Redesigning a nanobody against a putative pre-16S rRNA nuclease

The target is a putative pre-16S rRNA nuclease from the Parcubacteria group.

Target sequence: MRYLGIDYGAKRIGVALSDQGGRIAFPKKVISNKGRKTLHSVAMFCDKEKVNAIVLGQSLDYKGKANPIQVAIANWKSKIENLTGLPVHYQSEILTSALAKRSTAKANIDSSAAALILQAYLDKL

Starting nanobody, numbered sequentially along the chain: QVQLVESGGGLVQAGGSLRLSCAASGFTDSDYSMAWYRQAPGKEREWVAAIIGGADYTKYADSVKGRFTISRDNAKNTVYLQMNSLKPEDTAVYYCYVDYYDEYWGQGTQVTVSA

Predicted complex (target, then binder):
Amino acid sequence: MRYLGIDYGAKRIGVALSDQGGRIAFPKKVISNKGRKTLHSVAMFCDKEKVNAIVLGQSLDYKGKANPIQVAIANWKSKIENLTGLPVHYQSEILTSALAKRSTAKANIDSSAAALILQAYLDKL
Amino acid sequence: QVQLVESGGGLVQAGGSLRLSCAASGFTDSDYSMAWYRQAPGKEREWVAAIIGGADYTKYADSVKGRFTISRDNAKNTVYLQMNSLKPEDTAVYYCYVDYYDEYWGQGTQVTVSA
């Protein structure tokens, strides 16, 4: 069971992959968010890497209420589900920015956050 | 304005074939993706197949793999689902789905496979 982790942003999307056993999350890449082209690219990447499920960071405020970007995240979830037929699971990203700040590489912040989101989900299985 | 029209449904005996069409209008380019869903009476909607973007990348649910083929004709903005070796469990209303700036759904076409 291989998982894909996604840290969705308006300008960039962080991508992580798990091992085939679905136990360890690895940062993979950061891609520019160019709308449908990026959505299609991620869908094709899921098949290429034999992904079985997607873990998507959920942007909620401290009261559990959706942040404004959560509307875009929900729309992206619907589209990727429909294009891939894969289940998509939310994972709260409230803690991931704090954990990602321990990373030294600015260019890797979004892919490190995706890996933290994915690892948090995998640790709960 | 975008509109989707499914066609090609009908009644067929098990082992038979049908070809579904989903014709789209209101698009200004061919950079869209399409999927087929189906829903049997009393069941949840089930993803069947998709064709993604201009690269014509295709993917299938395990239940239809090897029997169904999705294809498209960009000149007509039409996606096809060729269904071979049909089984009674393929009986459902088939819906096309399009991702083109927004999400669009067709009204559905009935497929009935008799034993």

Every structure and binding outcome here is a computational prediction, not a measurement.

Problem: Is Gly53Val, in the binder's CDR2, predicted to strengthen or weaken the complex?

Solution: It is predicted to strengthen it. Gly53 grazes the target's His40, while valine makes no lasting contact. Nearby, binder Ala50 settles against target Leu83, and binder Tyr57 meets Ala43 and trades its hydrogen bond to Asp47 for one to the Leu83 backbone. Binder Ser33 loses its bond to His40. Valine allows fewer backbone shapes than glycine, so it may help by steadying the loop. This design becomes the parent sequence.

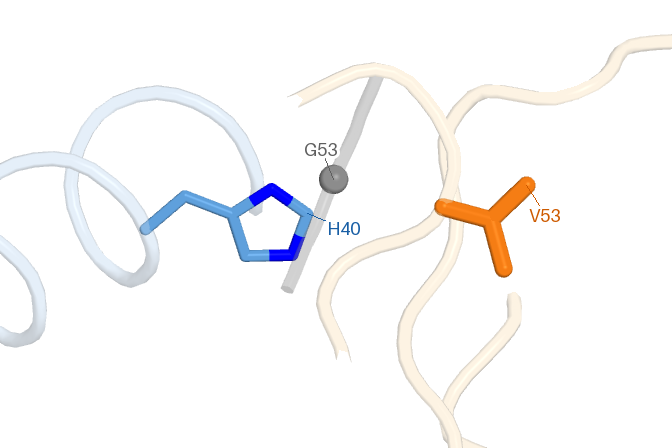
Gly53Val near target His40, with the old side chain gray, the new one orange and target residues blue. Throughout, dashed lines are the polar contacts of just the one model drawn; some don't hold up in repeat predictions, and the text doesn't count them.

Problem: In which direction does Asp31Pro, in CDR1, shift predicted affinity?

Solution: In neither; affinity is likely unchanged. Proline keeps the hydrogen bond from the binder's backbone to target Arg36 and adds contact with His40, while binder Lys59 slips off target Asp47. A backbone carbonyl is available whatever the side chain, which may explain the tolerance. The parent sequence keeps Asp31.

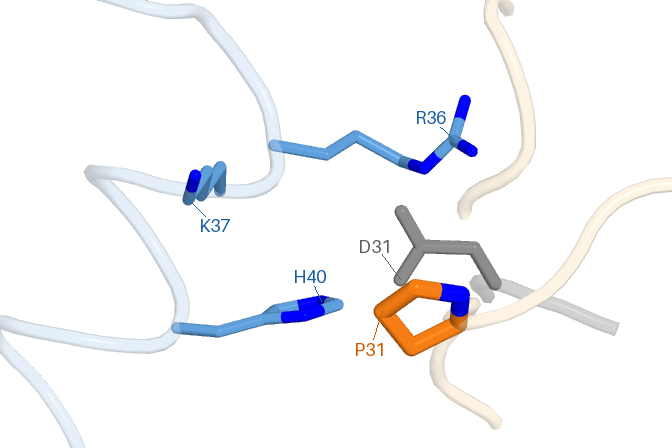
Asp31Pro with target Arg36, Lys37 and His40.

Problem: Is modelled binding impaired by Tyr101Asp, in CDR3?

Solution: Not at all; it is predicted to improve. The tyrosine rests against target Arg36, which the shorter aspartate only brushes. The backbone of binder Tyr100 gains a hydrogen bond to that arginine, and binder Lys59 loses contact with target Asp47. A negative charge may suit the arginine's surroundings, although no salt bridge appears. Asp101 joins Val53 in the parent sequence.

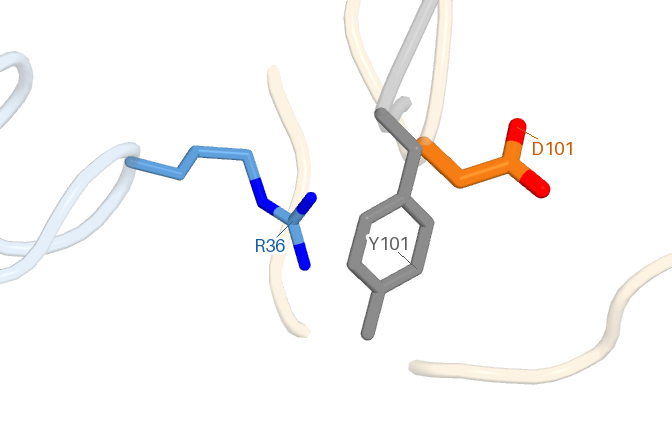
Tyr101Asp beside target Arg36.

Problem: Is the Ile52Leu variant, altered in CDR2, expected to be a poorer binder than the parent sequence?

Solution: Yes, it is predicted to be far poorer. Isoleucine lies against target His40, Met44 and Leu83, but leucine misses Met44. Binder Tyr97 and Asp99 gain contact with Leu83, while binder Trp47, Ala50 and Tyr57 lose their packing against Asn82, Leu83 and Ala43, respectively. Since these two side chains differ mainly in where they branch, the site seems to select for shape. Ile52 stays.

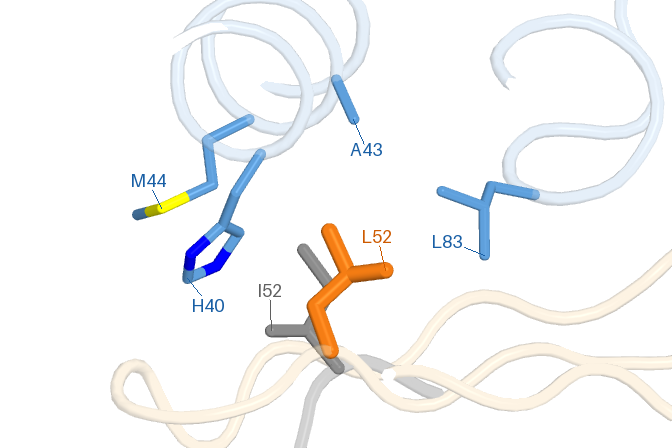
Ile52Leu among target His40, Ala43, Met44 and Leu83.

Problem: Is the Ala35Arg variant, changed in CDR1, predicted to bind more tightly than the parent sequence?

Solution: No; predicted binding is weaker. Alanine just skims target Asn82. Arginine presses against Asn82 and Leu83 and hydrogen-bonds to the backbone of Lys79 and Asn82, while binder Ser33 regains its bond to His40. However, binder Tyr97 and Glu103 lose their bonds to Asn82. The long side chain appears to displace partners that serve this asparagine better, and the mutation is dropped.

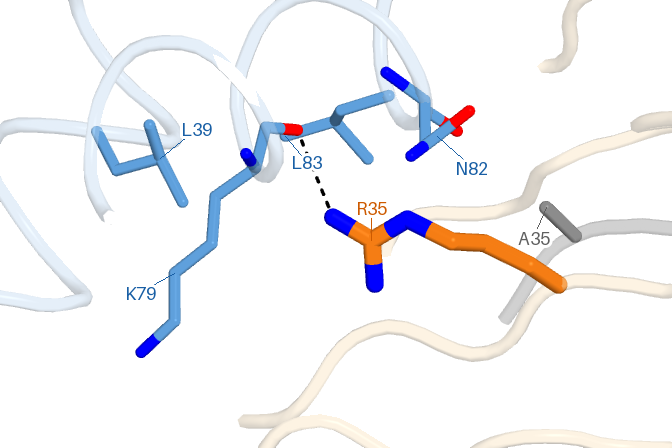
Ala35Arg with target Lys79, Asn82 and Leu83.

Problem: Do Tyr57Leu in CDR2 and Glu103Asp in CDR3 together leave modelled binding intact?

Solution: No, they severely impair predicted binding. In the parent sequence, Tyr57 covers target Ala43, Met44, Asp47 and Leu83 and hydrogen-bonds to the Leu83 backbone, while Glu103 lies along target Lys79 and bonds to Asn82. The variant cannot be placed reliably on the target. Leucine lacks the ring and hydroxyl, and aspartate has less reach, so either could be responsible. Neither is kept.

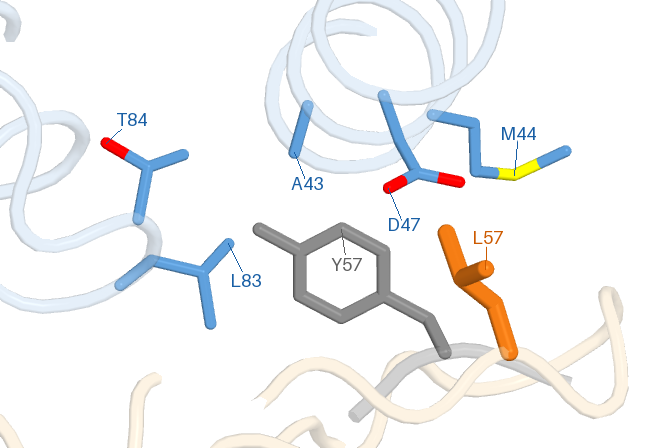
Tyr57Leu with target Ala43, Met44, Asp47 and Leu83.

Problem: Is pairing Ala35Asn with Tyr57Leu expected to strengthen or weaken the complex?

Solution: It is predicted to weaken it greatly. Asparagine adds polar bulk where alanine skims target Asn82, and leucine replaces the ring that spans Ala43, Met44, Asp47 and Leu83. No trustworthy binding arrangement emerges, so new contacts cannot be read. Suspicion falls on Tyr57Leu, shared with the previous design, but neither design isolates it. The parent sequence is unchanged.

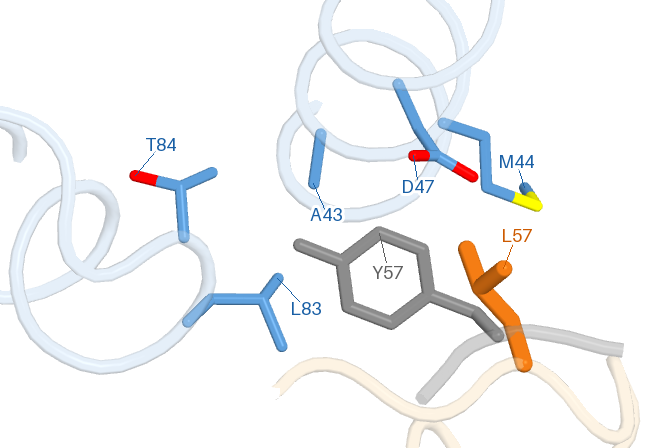
Tyr57Leu, laid onto the earlier design's pose, with target Ala43, Met44, Asp47 and Leu83.

Problem: Which way do Ile52Tyr and Tyr57Ala together move predicted affinity?

Solution: Downward; affinity likely drops sharply. The new Tyr52 gains target Ala43 and keeps Met44 and Leu83, but leaves His40. Ala57 retains only Met44. The binder shifts, and its framework residues Tyr37 and Trp47 lose their hydrogen bonds to target Asn82. A ring at position 52 apparently cannot stand in for the original pair, though the blame cannot be divided. Both mutations are discarded.

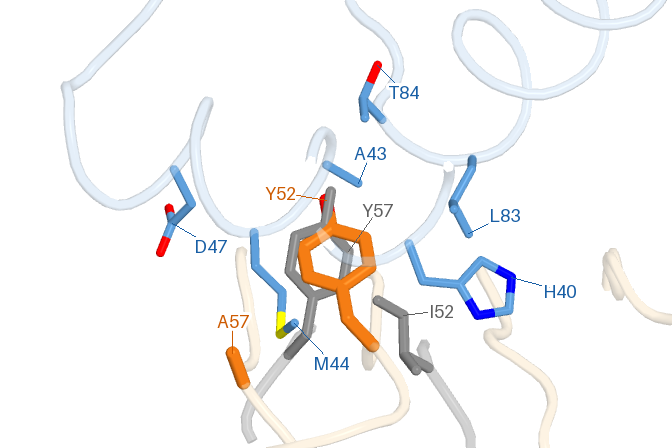
Ile52Tyr and Tyr57Ala with target His40, Ala43, Met44 and Leu83.

Problem: Does Tyr57Ser impair modelled binding?

Solution: Yes, it is predicted to impair it severely. Serine only grazes target Met44 and Asp47, giving up Ala43 and Leu83. Binder Trp47 moves its hydrogen bond from the backbone of Asn82 to that of Leu83, binder Tyr37 switches to the Asn82 backbone, and binder Ser33 meets Leu83. This single mutation shows that a hydroxyl is not enough: the ring probably supplies both a broad packing face and the reach to place that hydroxyl. Tyr57 stays.

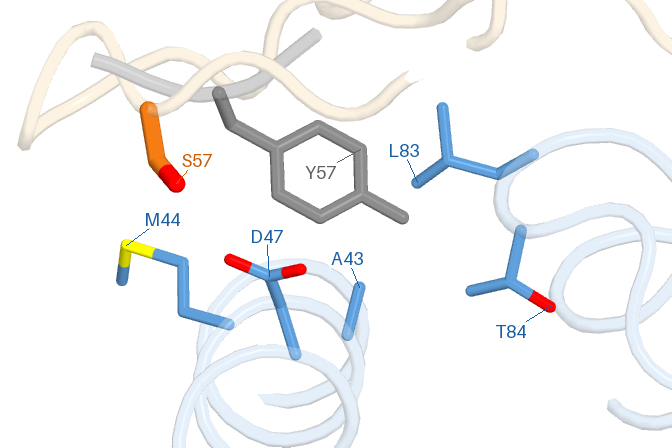
Tyr57Ser with target Ala43, Met44, Asp47 and Leu83.

Problem: Is a variant with Ser30Asp in CDR1 and Glu103Gln in CDR3 expected to bind more poorly than the parent sequence?

Solution: No, it is predicted to be a better binder. Position 30 has no persistent target contact before or after. Gln103 keeps the glutamate's contact with target Lys79 and its hydrogen bond to Asn82, and adds bonds to Asn75 and Ser78. An amide can donate as well as accept hydrogen bonds, which may suit these neutral polar residues, but this design alone cannot assign the credit. Both mutations enter the parent sequence.

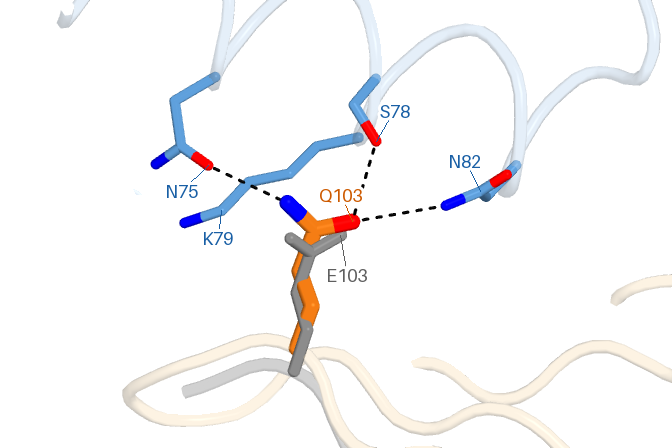
Glu103Gln with target Asn75, Ser78, Lys79 and Asn82.

Problem: Does Ala50Arg, in CDR2, give tighter predicted binding than the parent sequence?

Solution: No; binding is expected to be weaker. Alanine simply rests on target Leu83. Arginine contacts Leu83 and Thr84, hydrogen-bonds to the Leu83 backbone and forms a salt bridge with Asp47. Binder Ser33 engages target His40, but binder Tyr37 and Trp47 lose their bonds to Asn82, with Tyr37 turning to the Glu81 backbone. The salt bridge seemingly cannot pay for this disruption, and Ala50 stays.

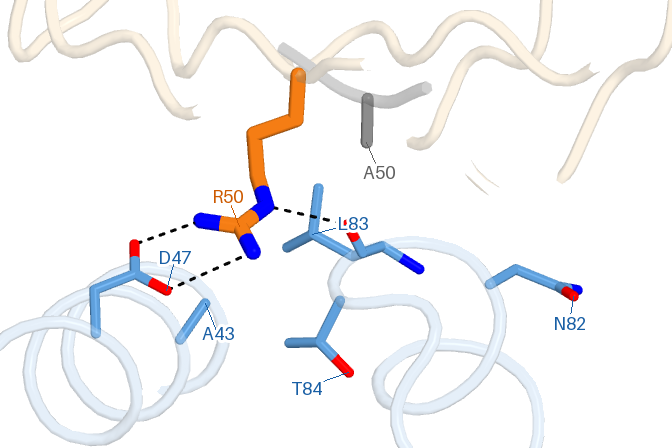
Ala50Arg with target Asp47, Asn82, Leu83 and Thr84.

Problem: Does Tyr97Leu, in CDR3, leave modelled binding intact?

Solution: Yes, predicted binding is essentially untouched. Leucine still lies against target Asn82 but cannot make the tyrosine's hydrogen bond. Binder Gln103 also loses its bonds to Asn75 and Asn82, while binder Ser33 gains contact with Leu83. Filling the space may be enough at position 97, though the contacts do not explain why these losses cost so little. The parent sequence keeps Tyr97.

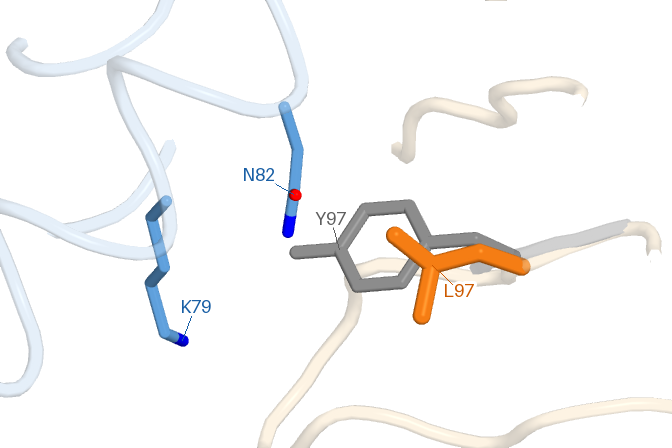
Tyr97Leu beside target Lys79 and Asn82.

Problem: Is Met34Val, in CDR1, predicted to strengthen or weaken the complex?

Solution: It is predicted to do neither. Neither side chain makes lasting contact with the target. This position usually points into a nanobody's core, where another hydrophobic residue can plausibly serve. Met34 is retained.

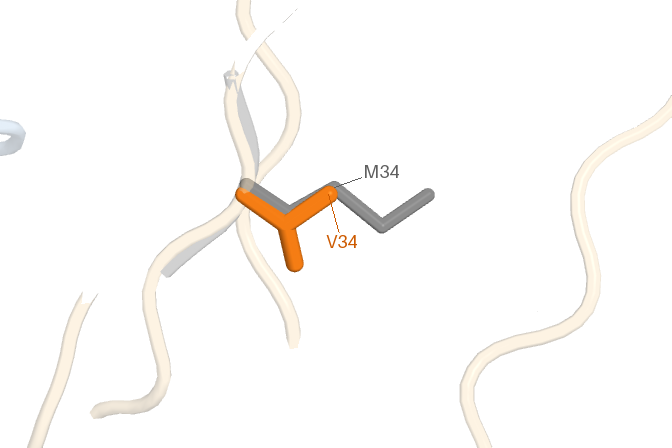
Met34Val, with no target residue close enough to be drawn.

Problem: In which direction does Ile52Gln shift predicted affinity?

Solution: Downward; affinity likely drops. Glutamine abandons target His40 and Leu83 for Arg36. Binder Ala55 and Tyr57 move against His40, and binder Asp31 replaces Tyr100 in packing against Arg36. Tyr57 also loses its hydrogen bond to the Leu83 backbone, as does binder Gln103 to Asn75. Given the leucine result, isoleucine's particular shape probably matters more than hydrophobicity alone. The mutation is dropped.

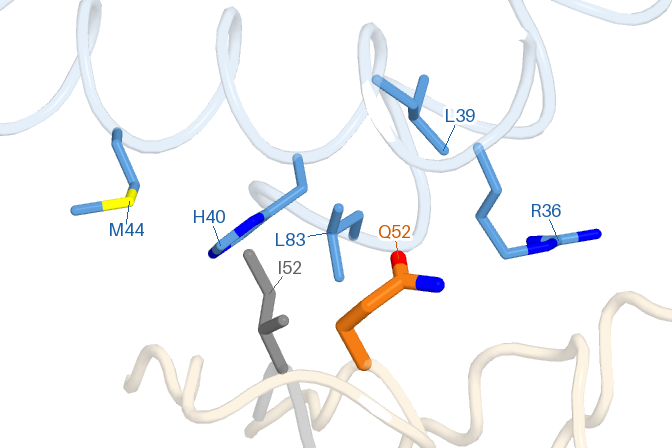
Ile52Gln with target Arg36, His40 and Leu83.

Problem: Is modelled binding impaired by Val53Gly?

Solution: Yes, it is predicted to suffer. Glycine brushes target His40, binder Ser33 bonds to that histidine, and binder Asp31 forms a salt bridge with Lys37. Meanwhile, binder Tyr37 and Trp47 lose their bonds to target Asn82. This supports the idea that valine, without a steady contact of its own, helps seat the binder. Val53 remains.

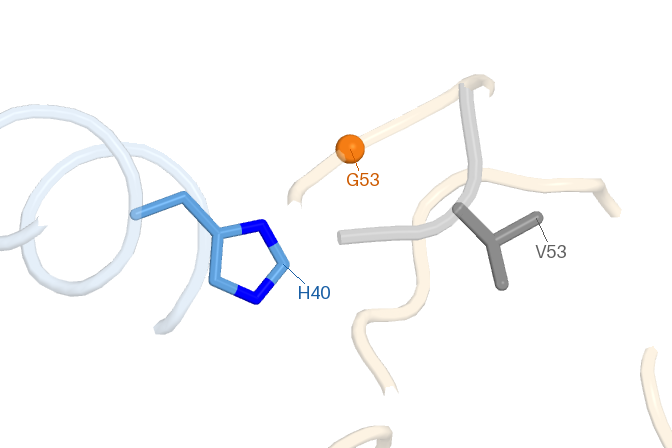
Val53Gly near target His40.

Problem: Is the Asp31Gln variant expected to be a poorer binder than the parent sequence?

Solution: No, it is predicted to be equivalent. Glutamine preserves the binder's backbone hydrogen bond to target Arg36, and also leans on His40 and bonds to it. As with proline, extra contact with the histidine brings no gain, suggesting that the side chain here matters little. Asp31 stays.

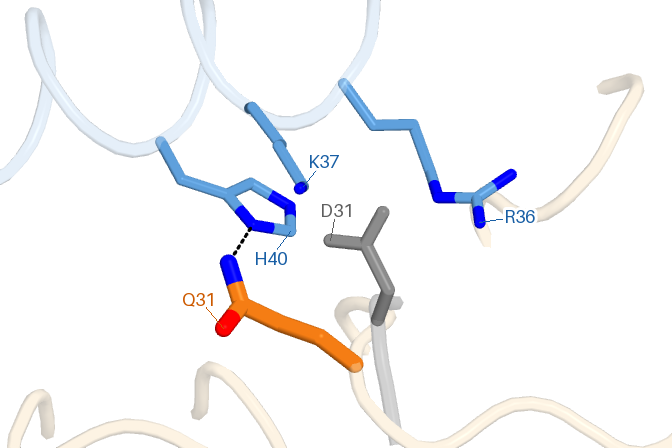
Asp31Gln with target Arg36, Lys37 and His40.

Problem: Is the Ser33Gln variant, changed in CDR1, predicted to bind more tightly than the parent sequence?

Solution: No; predicted binding is far weaker. Serine makes only glancing contact with target His40 and Leu83. Glutamine presses on Leu83 and hydrogen-bonds to His40 and the Lys79 backbone. These added contacts do not explain the drop, though crowding or the cost of burying an amide might. Ser33 is kept.

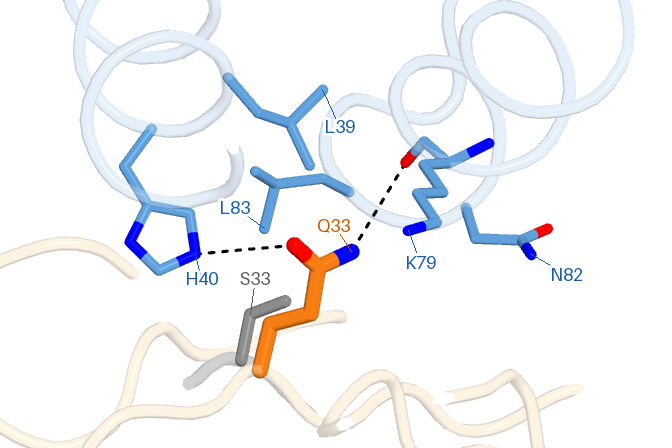
Ser33Gln with target His40, Lys79 and Leu83.

Problem: With Asp30 and Gln103 now in the parent sequence, does Tyr57Ser leave modelled binding intact?

Solution: No, it greatly impairs predicted binding. Tyrosine's packing against target Ala43, Met44 and Leu83 and its bond to the Leu83 backbone give way to faint contact with Met44 and Asp47. Binder Ser33 closes on His40 and Leu83, but binder Tyr37 and Trp47 again lose their hold on target Asn82. The need for tyrosine persists in this background, so it stays.

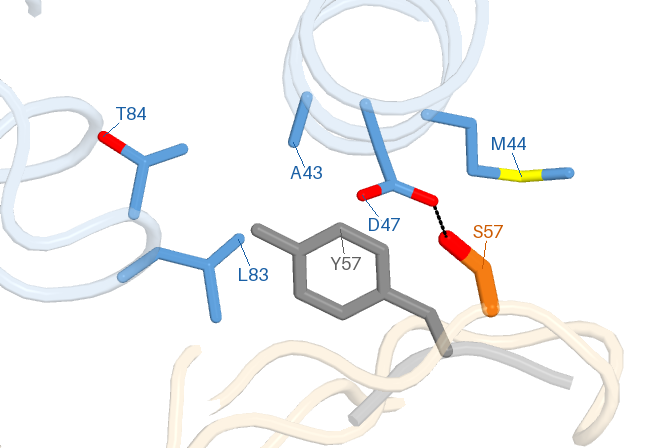
Tyr57Ser with target Ala43, Met44, Asp47 and Leu83.

Problem: Is Gln103Glu predicted to strengthen or weaken the complex?

Solution: It is predicted to weaken it. Glutamate keeps the contact with target Lys79 and the hydrogen bond to Asn82, but loses the bonds to Asn75 and Ser78. Because Asp30 remains, this design isolates position 103 and credits glutamine with a benefit, probably through its amide. Whether Asp30 also helps is unresolved. Gln103 stays.

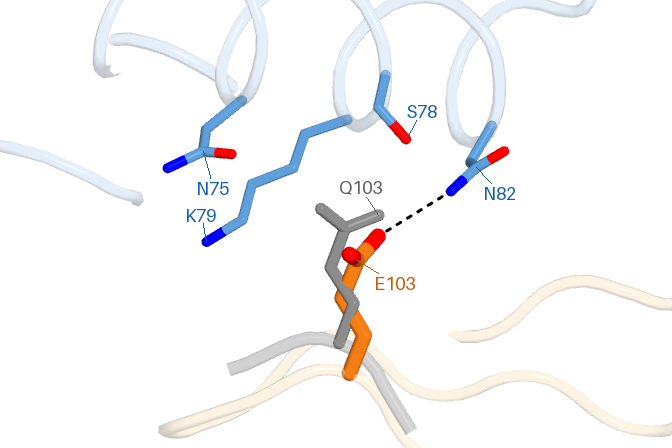
Gln103Glu with target Asn75, Ser78, Lys79 and Asn82.

The best design overall carries Ser30Asp, Gly53Val, Tyr101Asp and Glu103Gln. It is predicted to bind far better than the starting nanobody, with a confidently modelled interface.

Final sequence: QVQLVESGGGLVQAGGSLRLSCAASGFTDDDYSMAWYRQAPGKEREWVAAIIVGADYTKYADSVKGRFTISRDNAKNTVYLQMNSLKPEDTAVYYCYVDYDDQYWGQGTQVTVSA

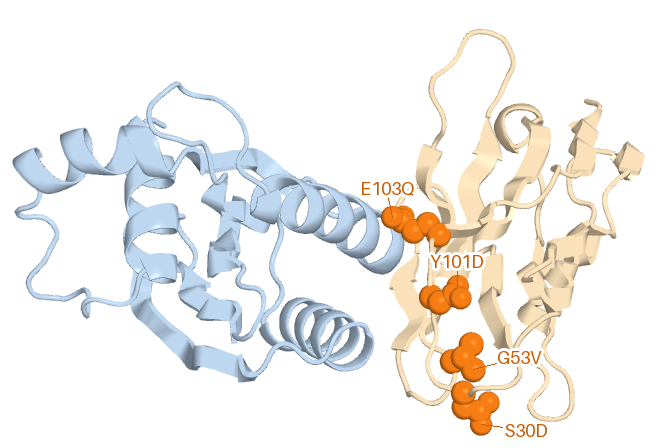
The whole final complex, with the target pale blue, the binder pale orange and the side chains that differ from the start as orange spheres.

Against this target, the predictions favor a close fit over the helical patch formed by His40, Ala43, Met44 and Leu83. Covering it calls for the binder's branched Ile52, the ring and hydroxyl of Tyr57, and a small Ala50, with Val53 helping indirectly. They also favor surrounding target Asn82 with hydrogen-bonding partners: framework Tyr37 and Trp47, and a neutral Gln103 that also reaches Asn75 and Ser78. Tyr97 joins them, though leucine serves about as well.

In the final model, binder Asp99 and Lys59 form salt bridges with target Lys79 and Asp47, but neither was mutated, so their worth is untested. Target Arg36 bonds to the binder's backbone at positions 31 and 100, and aspartate is favored over tyrosine at 101. Positions 31 and 34 tolerate the substitutions tried.

The predictions argue against replacing Ile52 or Tyr57, returning position 53 to glycine, or putting long polar side chains at 33, 35 or 50. Added hydrogen bonds and salt bridges do not guarantee better predicted binding, especially when they come at the expense of the framework's hold on target Asn82.